# Design review: an antibody Fv against a phage gp6-like connector

The target is the phage gp6-like head-tail connector protein from Bacteroidales.

Target sequence: MSYIDLKTAKKHLIIEDDFTDDDEYIAMLIEVAEKTVSEEICEDLKDLEDEGGKIPPPLLYAICLQIGDYYAHRETINFGPSMNLIPVYKRLIGLYRNYSK

Starting Fv, numbered sequentially along each chain: VH: EVQLVQSGAEVKKPGSSVKVSCKASGYNFSRASISWVRQAPGQGLEWMGEIAILFDTTYYAQKFQGRVTITADESTSTAYMELSSLRSEDTAVYYCARGDYFTDAAEYWGQGTLVTVSS VL: NFMLTQPHSVSESPGKTVTISCTRSSGSIGDGYVQWYQQRPGSAPTTVIYRDDERPSGVPDRFSGSIDSSSNSASLTISGLKTEDEADYYCQSSDTRKYYVVFGGGTKLTVL

In silico complex, binder last:
């Protein structure tokens, strides 16, 4: 189950709904980004859900930032994500990081 | 220039509902959240809830759960807060405020809407 | 849920320095950013400090924010007090684990 749907990811990336050429790739990036954020905060995102299954807005936005970084690097050979260079992303991760794990 | 312009003052009877609007301009409406905060006469600020518009996701203070509904219309760049089953204790100034997803800060505030609940 | 406790009022003379405290009742003050808002009578609040210690454009550098983990509190410090600083001040933070926003009860600053 994904916290960011394809429509939302495309809206963040400024991609029109009817442009579908990258849909399958973006769907994969959503899954990778959610896993990346979960790993970086050392928490299962499911454990941060409220009663309605929603995670806090800063984590939703961190996932979107990660999707954007991966999408921006899709045109070149990339040896890994470079999100550590985005100060706002690091601040969002720092708020949620569970150092006990 | 970022602006939040709210609907005008209202006088309501107990048991009724009120719907306050907050029209945003000067920024991409979906790129920020809209929070609702109220202030009873002589009292402090009280958070009611928030809509994260990009994600179509709402968050409510437990005190107001079941009585408050926060919505947004992206085509008009307008957020709404509806409070039902009004009581005299709901007499307050209701503010909308723009936050961003990064800071949790209320960066810009509407002018406030006085809602008076009296019989 | 947690609470943010502020003194009900503080007063000080022009030119002096005042510090307003904001103590978190449960969990760590460091678990969320702290904002500070100024509200003059009849007006909407305005932000004077965000993200613990940052000032929005146009806010004088005599306003500063800080975090003290040992007392589980945040502080707003206003140096070189001016009469126009007389206002109500609110701290605000959020619970980042289960999202909700909390305001402090507010502090009335009287200058002179």
């Amino acid at each position: 189950m994904s916290y960011i749907d394809l429509k939302t990811a495309k809206k963040h990336l400024i991609i029109e709904d009817d442009f579908t050429d990258d849909d399958e790739y973006i769907a994969m990036l959503i899954e990778v980004a959610e896993k990346t954020v979960s790993e970086e905060i050392c928490e299962d995102l499911k454990d941060l859900e409220d009663e309605g299954g929603k995670i806090p807005p800063p984590l939703l936005y961190a996932i979107c930032l990660q999707i954007g970084d991966y999408y921006a690097h899709r045109e070149t050979i990339n040896f890994g994500p470079s999100m550590n260079l985005i100060p706002v992303y690091k601040r969002l991760i720092g708020l949620y990081r569970n150092y006990s794990k | 220039e970022v602006q939040l312009v709210q609907s005008g003052a209202e006088v309501k009877k107990p048991g009724s509902s009120v719907k306050v609007s907050c029209k945003a301009s000067g920024y991409n409406f979906s790129r920020a959240s809209i929070s609702w905060v109220r202030q009873a006469p002589g009292q402090g600020l009280e958070w009611m809830g928030e809509i994260a518009i990009l994600f179509d996701t709402t968050y409510y203070a437990q005190k107001f759960q079941g009585r408050v509904t926060i919505t947004a219309d992206e085509s008009t760049s307008t957020a709404y807060m509806e409070l039902s089953s009004l009581r005299s204790e709901d007499t307050a100034v209701y503010y909308c405020a723009r936050g961003d997803y990064f800071t949790d800060a209320a960066e810009y505030w509407g002018q406030g809407t006085l809602v008076t609940v009296s019989s | 849920n947690f609470m943010l406790t502020q003194p009900h009022s503080v007063s000080e003379s022009p030119g002096k320095t005042v510090t307003i405290s904001c103590t978190r009742s449960s969990g760590s003050i460091g678990d969320g950013y702290v904002q500070w808002y100024q509200q003059r009578p009849g007006s909407a609040p305005t932000t004077v400090i965000y993200r613990d210690d940052e000032r929005p454009s146009g806010v004088p550098d005599r306003f500063s924010g800080s975090i003290d983990s040992s007392s589980n509190s945040a502080s707003l410090t206003i140096s070189g007090l001016k009469t126009e600083d007389e206002a109500d001040y609110y701290c605000q933070s959020s619970d980042t684990r289960k999202y909700y926003v909390v305001f402090g009860g507010g502090t009335k600053l009287t200058v002179l």

All structures and binding outcomes here are computed predictions, and none has been measured in an assay.

## 1. Heavy-chain F55W

The starting Fv is the first template, the best design so far against which a swap is judged. Its heavy-chain Phe55, in CDR-H2, nestles among target Ile4, Thr8, Leu60, Tyr61 and Cys64. Taken on its own, F55W is predicted to disfavor binding and is dropped. The variant cannot be placed reliably, but a plausible reading is that this largely nonpolar pocket fits a phenyl ring and is too tight for an indole.

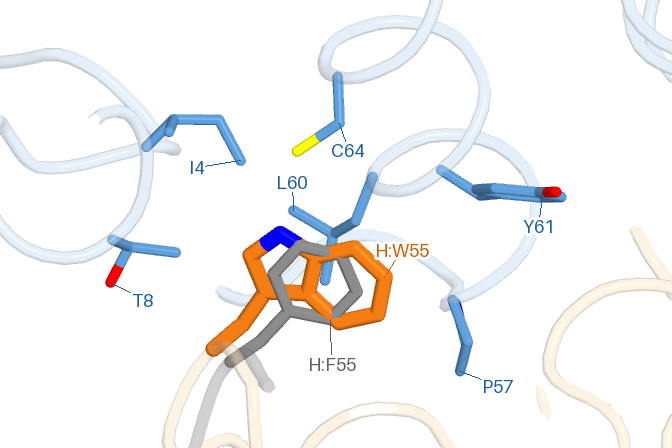
Heavy-chain F55W, with the old side chain gray, the new one orange, and target Ile4, Thr8, Pro57, Leu60, Tyr61 and Cys64 blue. Dashes in these pictures mark polar contacts in a single prediction; the description keeps to bonds found in a majority of the models.

## 2. Heavy-chain T58E

Heavy-chain Thr58, in CDR-H2, hydrogen-bonds through its backbone to target Lys54. With T58E, predicted affinity is maintained, and the template stays. Glu58 keeps the same bond and forms no salt bridge with the lysine, which suggests that the side chain matters little here.

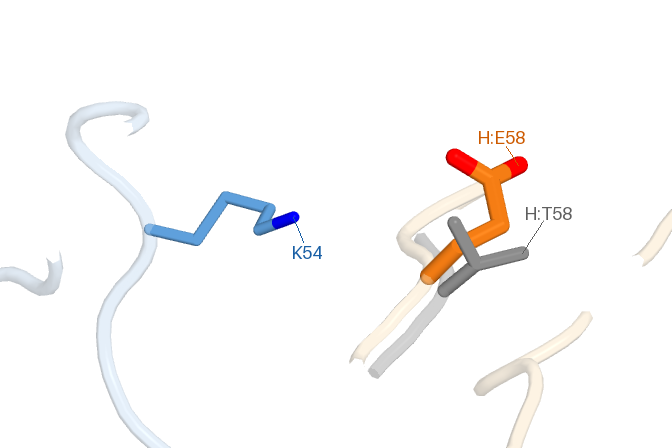
Heavy-chain T58E beside target Lys54.

## 3. Heavy-chain L54I/T57N/Y59K

In CDR-H2, Leu54 rests on target Thr8 and Lys11, and Thr57 on target Lys54. Heavy-chain Tyr59 lies against target Pro57 and hydrogen-bonds to the backbone of target Ile55. In the L54I/T57N/Y59K design, the modelled interaction is weakened, so the template is kept. No dependable pose emerges. Placing a lysine near target Lys54 could be costly, but the three swaps cannot be judged separately.

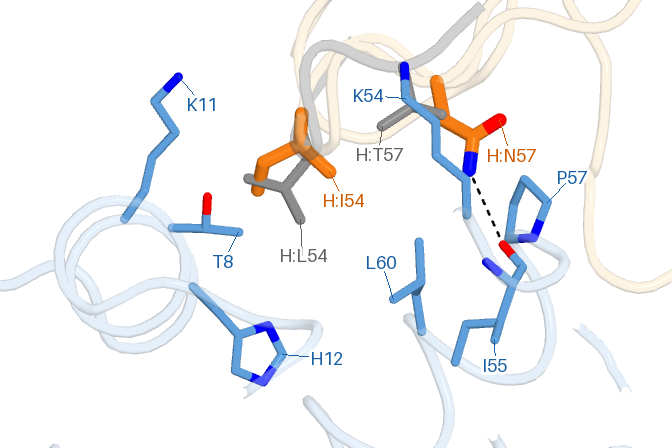
Heavy-chain L54I/T57N with target Thr8, Lys11, His12, Lys54, Ile55, Pro57 and Leu60.

## 4. Light-chain Y99G

Light-chain Tyr99, in CDR-L3, covers target Pro56 and Pro57. Predicted binding strength for Y99G is lower than for the template, and the swap is set aside. The pose is uncertain. Glycine removes the side chain facing the prolines and may also loosen the loop, and either could explain the loss.

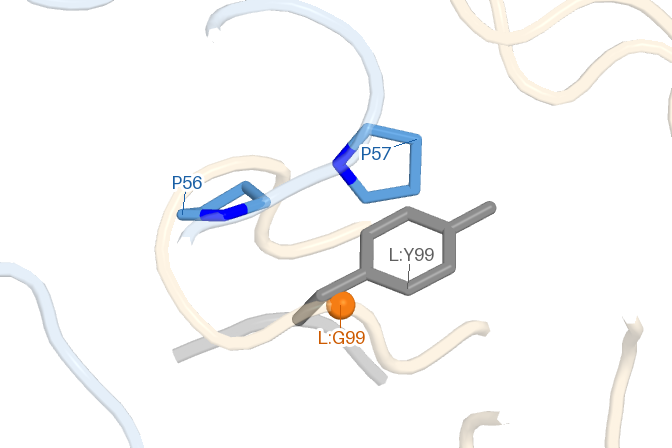
Light-chain Y99G, laid onto the template's pose, beside target Pro56 and Pro57.

## 5. Heavy-chain Y59W

This swap enlarges heavy-chain Tyr59, the partner of target Pro57 and the Ile55 backbone. By itself, Y59W appears binding-neutral in the prediction and is not adopted. Trp59 gives up the hydrogen bond but spreads across target Lys54, Pro57 and Leu60, so broader packing may repay the lost polar contact.

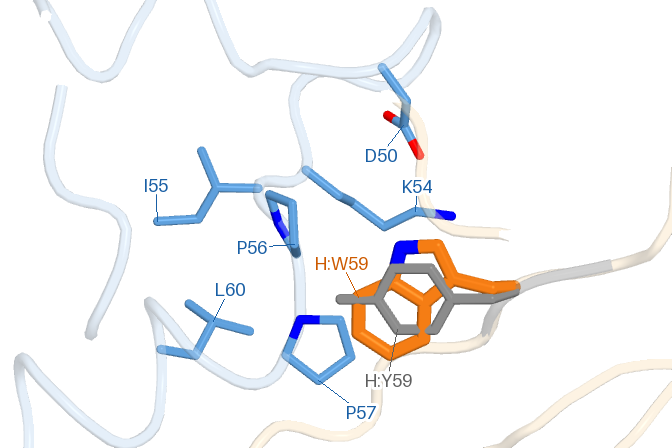
Heavy-chain Y59W among target Asp50, Lys54, Ile55, Pro56, Pro57 and Leu60.

## 6. Heavy-chain S30P/Y101N with light-chain Y99R

Heavy-chain Ser30 (CDR-H1) grazes target Lys11, heavy-chain Tyr101 (CDR-H3) leans on target Tyr61, and light-chain Tyr99 covers target Pro56 and Pro57. With all three swapped, computed affinity is about the same, and the template stands.

Heavy-chain Pro30 settles against Lys11, and Asn101 both contacts and hydrogen-bonds to Tyr61, while light-chain Arg99 only brushes target Pro58. Elsewhere, target Arg91 gains a salt bridge with light-chain Asp52 and loses its close approach to the like-charged light-chain Arg51. The backbone bond from heavy-chain Thr58 disappears. Gains and losses may cancel.

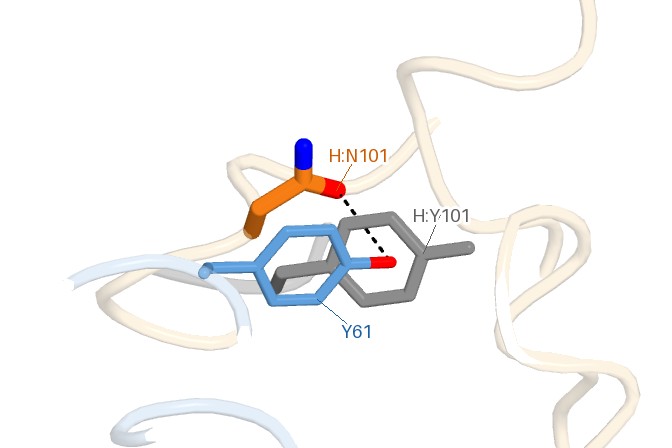
Heavy-chain Y101N beside target Tyr61.

## 7. Light-chain Y33W

Light-chain Tyr33, in CDR-L1, sits against Leu95 on a target helix. In the Y33W design, the predicted interaction is preserved, leaving the template unchanged. Trp33 reaches target Arg91 as well as Leu95, so there seems to be room for a larger ring but little reward for it.

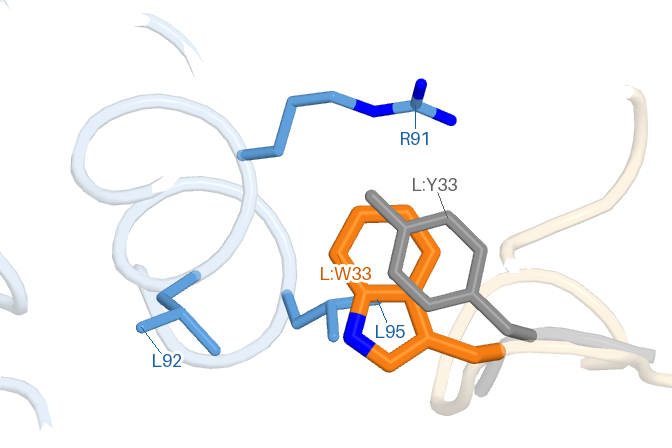
Light-chain Y33W with target Arg91, Leu92 and Leu95.

## 8. Heavy-chain L54I/Y59V with light-chain R51D

Heavy-chain Leu54 contacts target Thr8 and Lys11, and heavy-chain Tyr59 contacts target Ile55 and Pro57. Light-chain Arg51, in CDR-L2, holds its positive charge near target Arg91. Modelled binding strength for the triple swap is level with the template, which is retained.

Light-chain Asp51 forms a salt bridge with Arg91, and heavy-chain Ile54 shifts to target Lys11 and His12. Heavy-chain Val59 makes no lasting contact, and its neighbours Thr57 and Thr58 let go of target Lys54. The better charge pairing may offset these CDR-H2 losses, though no design tests it alone.

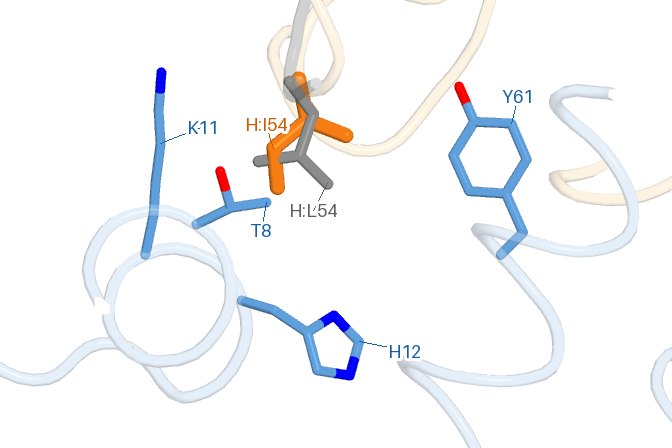
Heavy-chain L54I with target Thr8, Lys11, His12 and Tyr61.

## 9. Heavy-chain A32L/Y101W with light-chain S94I

Heavy-chain Tyr101 leans on target Tyr61, while heavy-chain Ala32 (CDR-H1) and light-chain Ser94 (CDR-L3) have no consistent target partner. Taken together, the swaps are predicted to favor binding, and this design becomes the template.

Heavy-chain Trp101 spans target Pro58, Tyr61 and Leu92. Heavy-chain Leu32 just reaches Tyr61, and the adjacent Arg31 gains a backbone hydrogen bond to it. Light-chain Ile94 still has no stable contact. A closer fit around Tyr61 is a possible cause, but no single swap can take the credit.

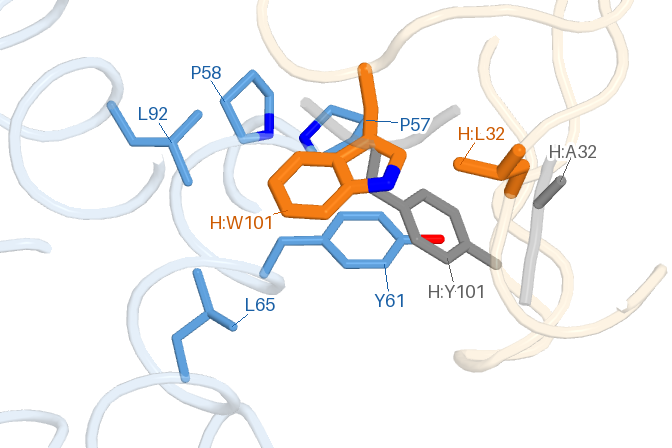
Heavy-chain A32L/Y101W with target Pro57, Pro58, Tyr61, Leu65 and Leu92.

## 10. Heavy-chain L54N

In the new template, heavy-chain Leu54 lies along target Lys11. With L54N, predicted affinity is much worse, and leucine stays. No trustworthy pose shows why. Leucine probably covers the hydrocarbon stem of the lysine, a job that isoleucine can also do but that suits a polar amide poorly.

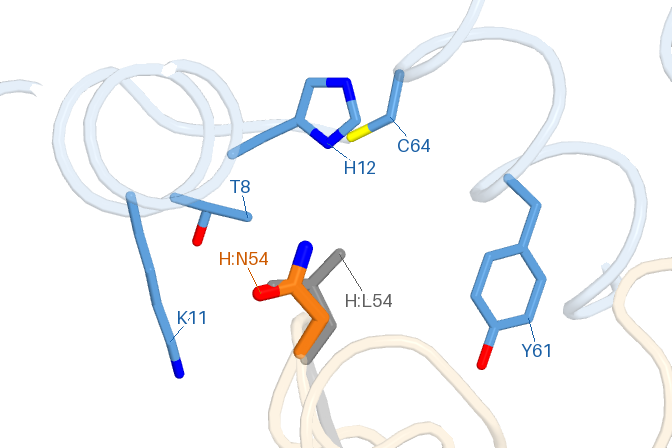
Heavy-chain L54N with target Thr8, Lys11, His12, Tyr61 and Cys64.

## 11. Heavy-chain W101E

This swap puts an acid in place of heavy-chain Trp101, which spans target Pro58, Tyr61 and Leu92. In the W101E design, the computed interaction is strengthened, and the swap is carried forward. Glu101 only skims Tyr61, so the contacts do not explain the gain. The result does suggest that design 9 does not owe its advantage to tryptophan packing.

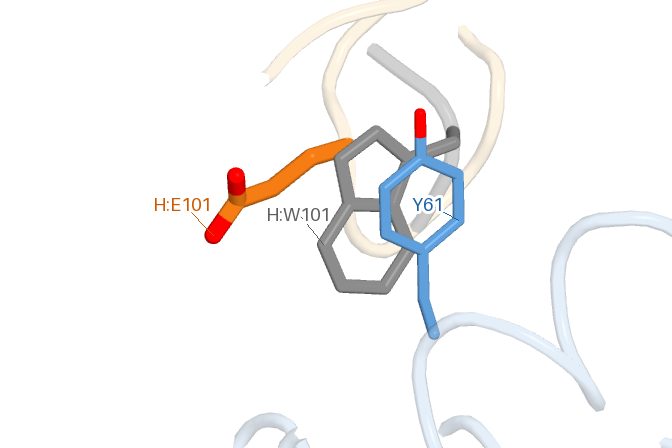
Heavy-chain W101E beside target Tyr61, with the old binder laid onto the new pose.

## 12. Heavy-chain S33T

Heavy-chain Ser33, in CDR-H1, hydrogen-bonds to target Tyr61 through both backbone and side chain. Predicted binding strength for S33T is higher than for the template, which it replaces. Thr33 keeps only the side-chain bond, while heavy-chain Phe102 gains packing against target His12, Tyr61 and Cys64. The added methyl group may help seat the neighbouring CDR-H3 while the hydroxyl stays available.

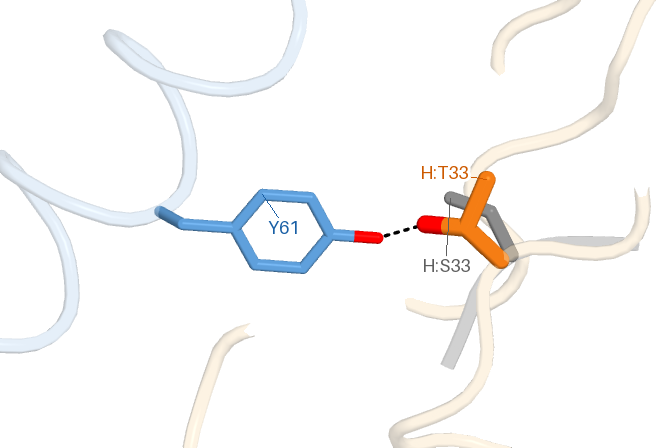
Heavy-chain S33T beside target Tyr61.

## 13. Heavy-chain E101Y

Heavy-chain Glu101 now rests against target Tyr61, and E101Y restores the starting residue. Taken on its own, the swap is predicted to favor binding and joins the template.

Tyr101 contacts target Pro57, Pro58, Tyr61 and Leu92, whereas in the starting Fv it meets only Tyr61. Heavy-chain Thr33 trades its hydrogen bond for packing on Tyr61, joined by heavy-chain Ala52. In these altered surroundings, tyrosine seems to fit the nonpolar patch well. Bulk alone is an unlikely reason, since tryptophan ranks below glutamate in design 11.

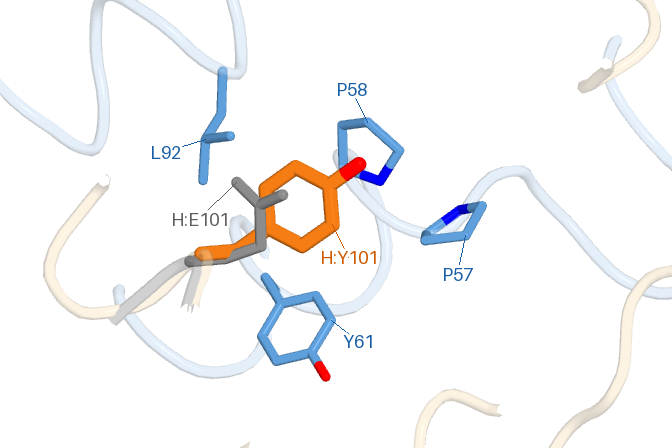
Heavy-chain E101Y with target Pro57, Pro58, Tyr61 and Leu92.

## 14. Heavy-chain Y59Q

Here heavy-chain Tyr59 lies across target Lys54 and Pro57 and bonds to the Ile55 backbone. With Y59Q, expected affinity is worsened, and tyrosine is kept. Gln59 scarcely reaches Pro57, and heavy-chain Thr57 loses its contact with Lys54. The missing ring is the likely cost: tryptophan is tolerated alone, whereas valine holds level in a design with other swaps that may compensate.

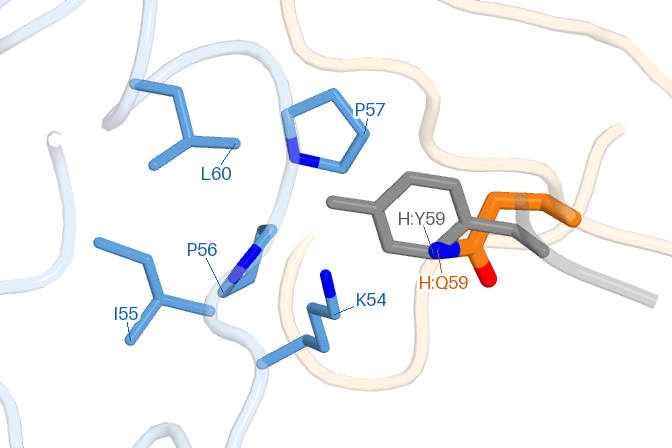
Heavy-chain Y59Q with target Lys54, Ile55, Pro56, Pro57 and Leu60.

## 15. Heavy-chain G99I

Heavy-chain Gly99, in CDR-H3, has no regular contact with the target. In the G99I design, the modelled interaction is preserved, and the template stays. Ile99 finds no partner either. Elsewhere, heavy-chain Thr33 returns from packing to hydrogen bonding with target Tyr61, heavy-chain Thr58 bonds to target Lys54, and light-chain Thr96 meets target Leu95, apparently to little net effect.

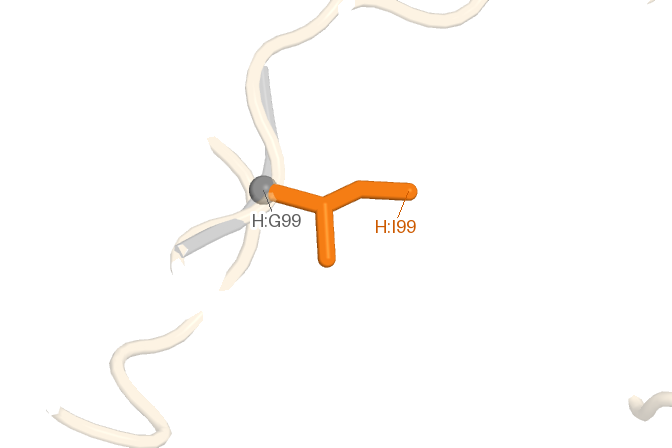
Heavy-chain G99I, with no target residue near enough to be drawn.

## The best design and what the target wants

Design 13 is the best overall, with a confidently modelled interface and predicted binding far better than that of the starting Fv. It carries heavy-chain A32L/S33T and light-chain S94I, with heavy-chain position 101 back at tyrosine.

Final sequence: VH: EVQLVQSGAEVKKPGSSVKVSCKASGYNFSRLTISWVRQAPGQGLEWMGEIAILFDTTYYAQKFQGRVTITADESTSTAYMELSSLRSEDTAVYYCARGDYFTDAAEYWGQGTLVTVSS VL: NFMLTQPHSVSESPGKTVTISCTRSSGSIGDGYVQWYQQRPGSAPTTVIYRDDERPSGVPDRFSGSIDSSSNSASLTISGLKTEDEADYYCQSIDTRKYYVVFGGGTKLTVL

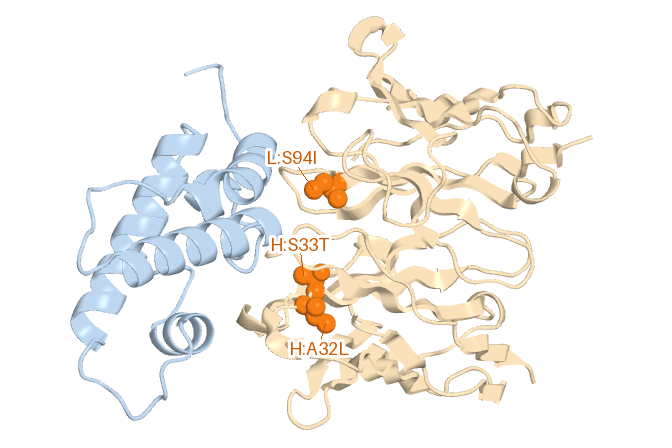
The final complex, with the target pale blue, the binder pale orange and the side chains that differ from the start as orange spheres.

The predictions favor a binder that surrounds target Tyr61, using aromatic rings at heavy-chain Phe55, Tyr101 and Phe102, supported by the smaller Thr33 and Ala52. They also favor an aliphatic side chain at heavy-chain 54, against target Lys11, and tyrosine or tryptophan at heavy-chain 59, over target Lys54 and Pro57. Light-chain Tyr99 covers the target's Pro56 to Pro58 stretch, and light-chain 33 accepts tyrosine or tryptophan against target Leu95.

Modelled salt bridges flank this core, joining heavy-chain Glu74 to target Lys11, heavy-chain Asp104 to target Arg91, and light-chain Arg97 to target Glu43, though no swap tests them directly. The predictions argue against tryptophan at heavy-chain 55, glutamine at heavy-chain 59, glycine at light-chain 99 and, most strongly, asparagine at heavy-chain 54.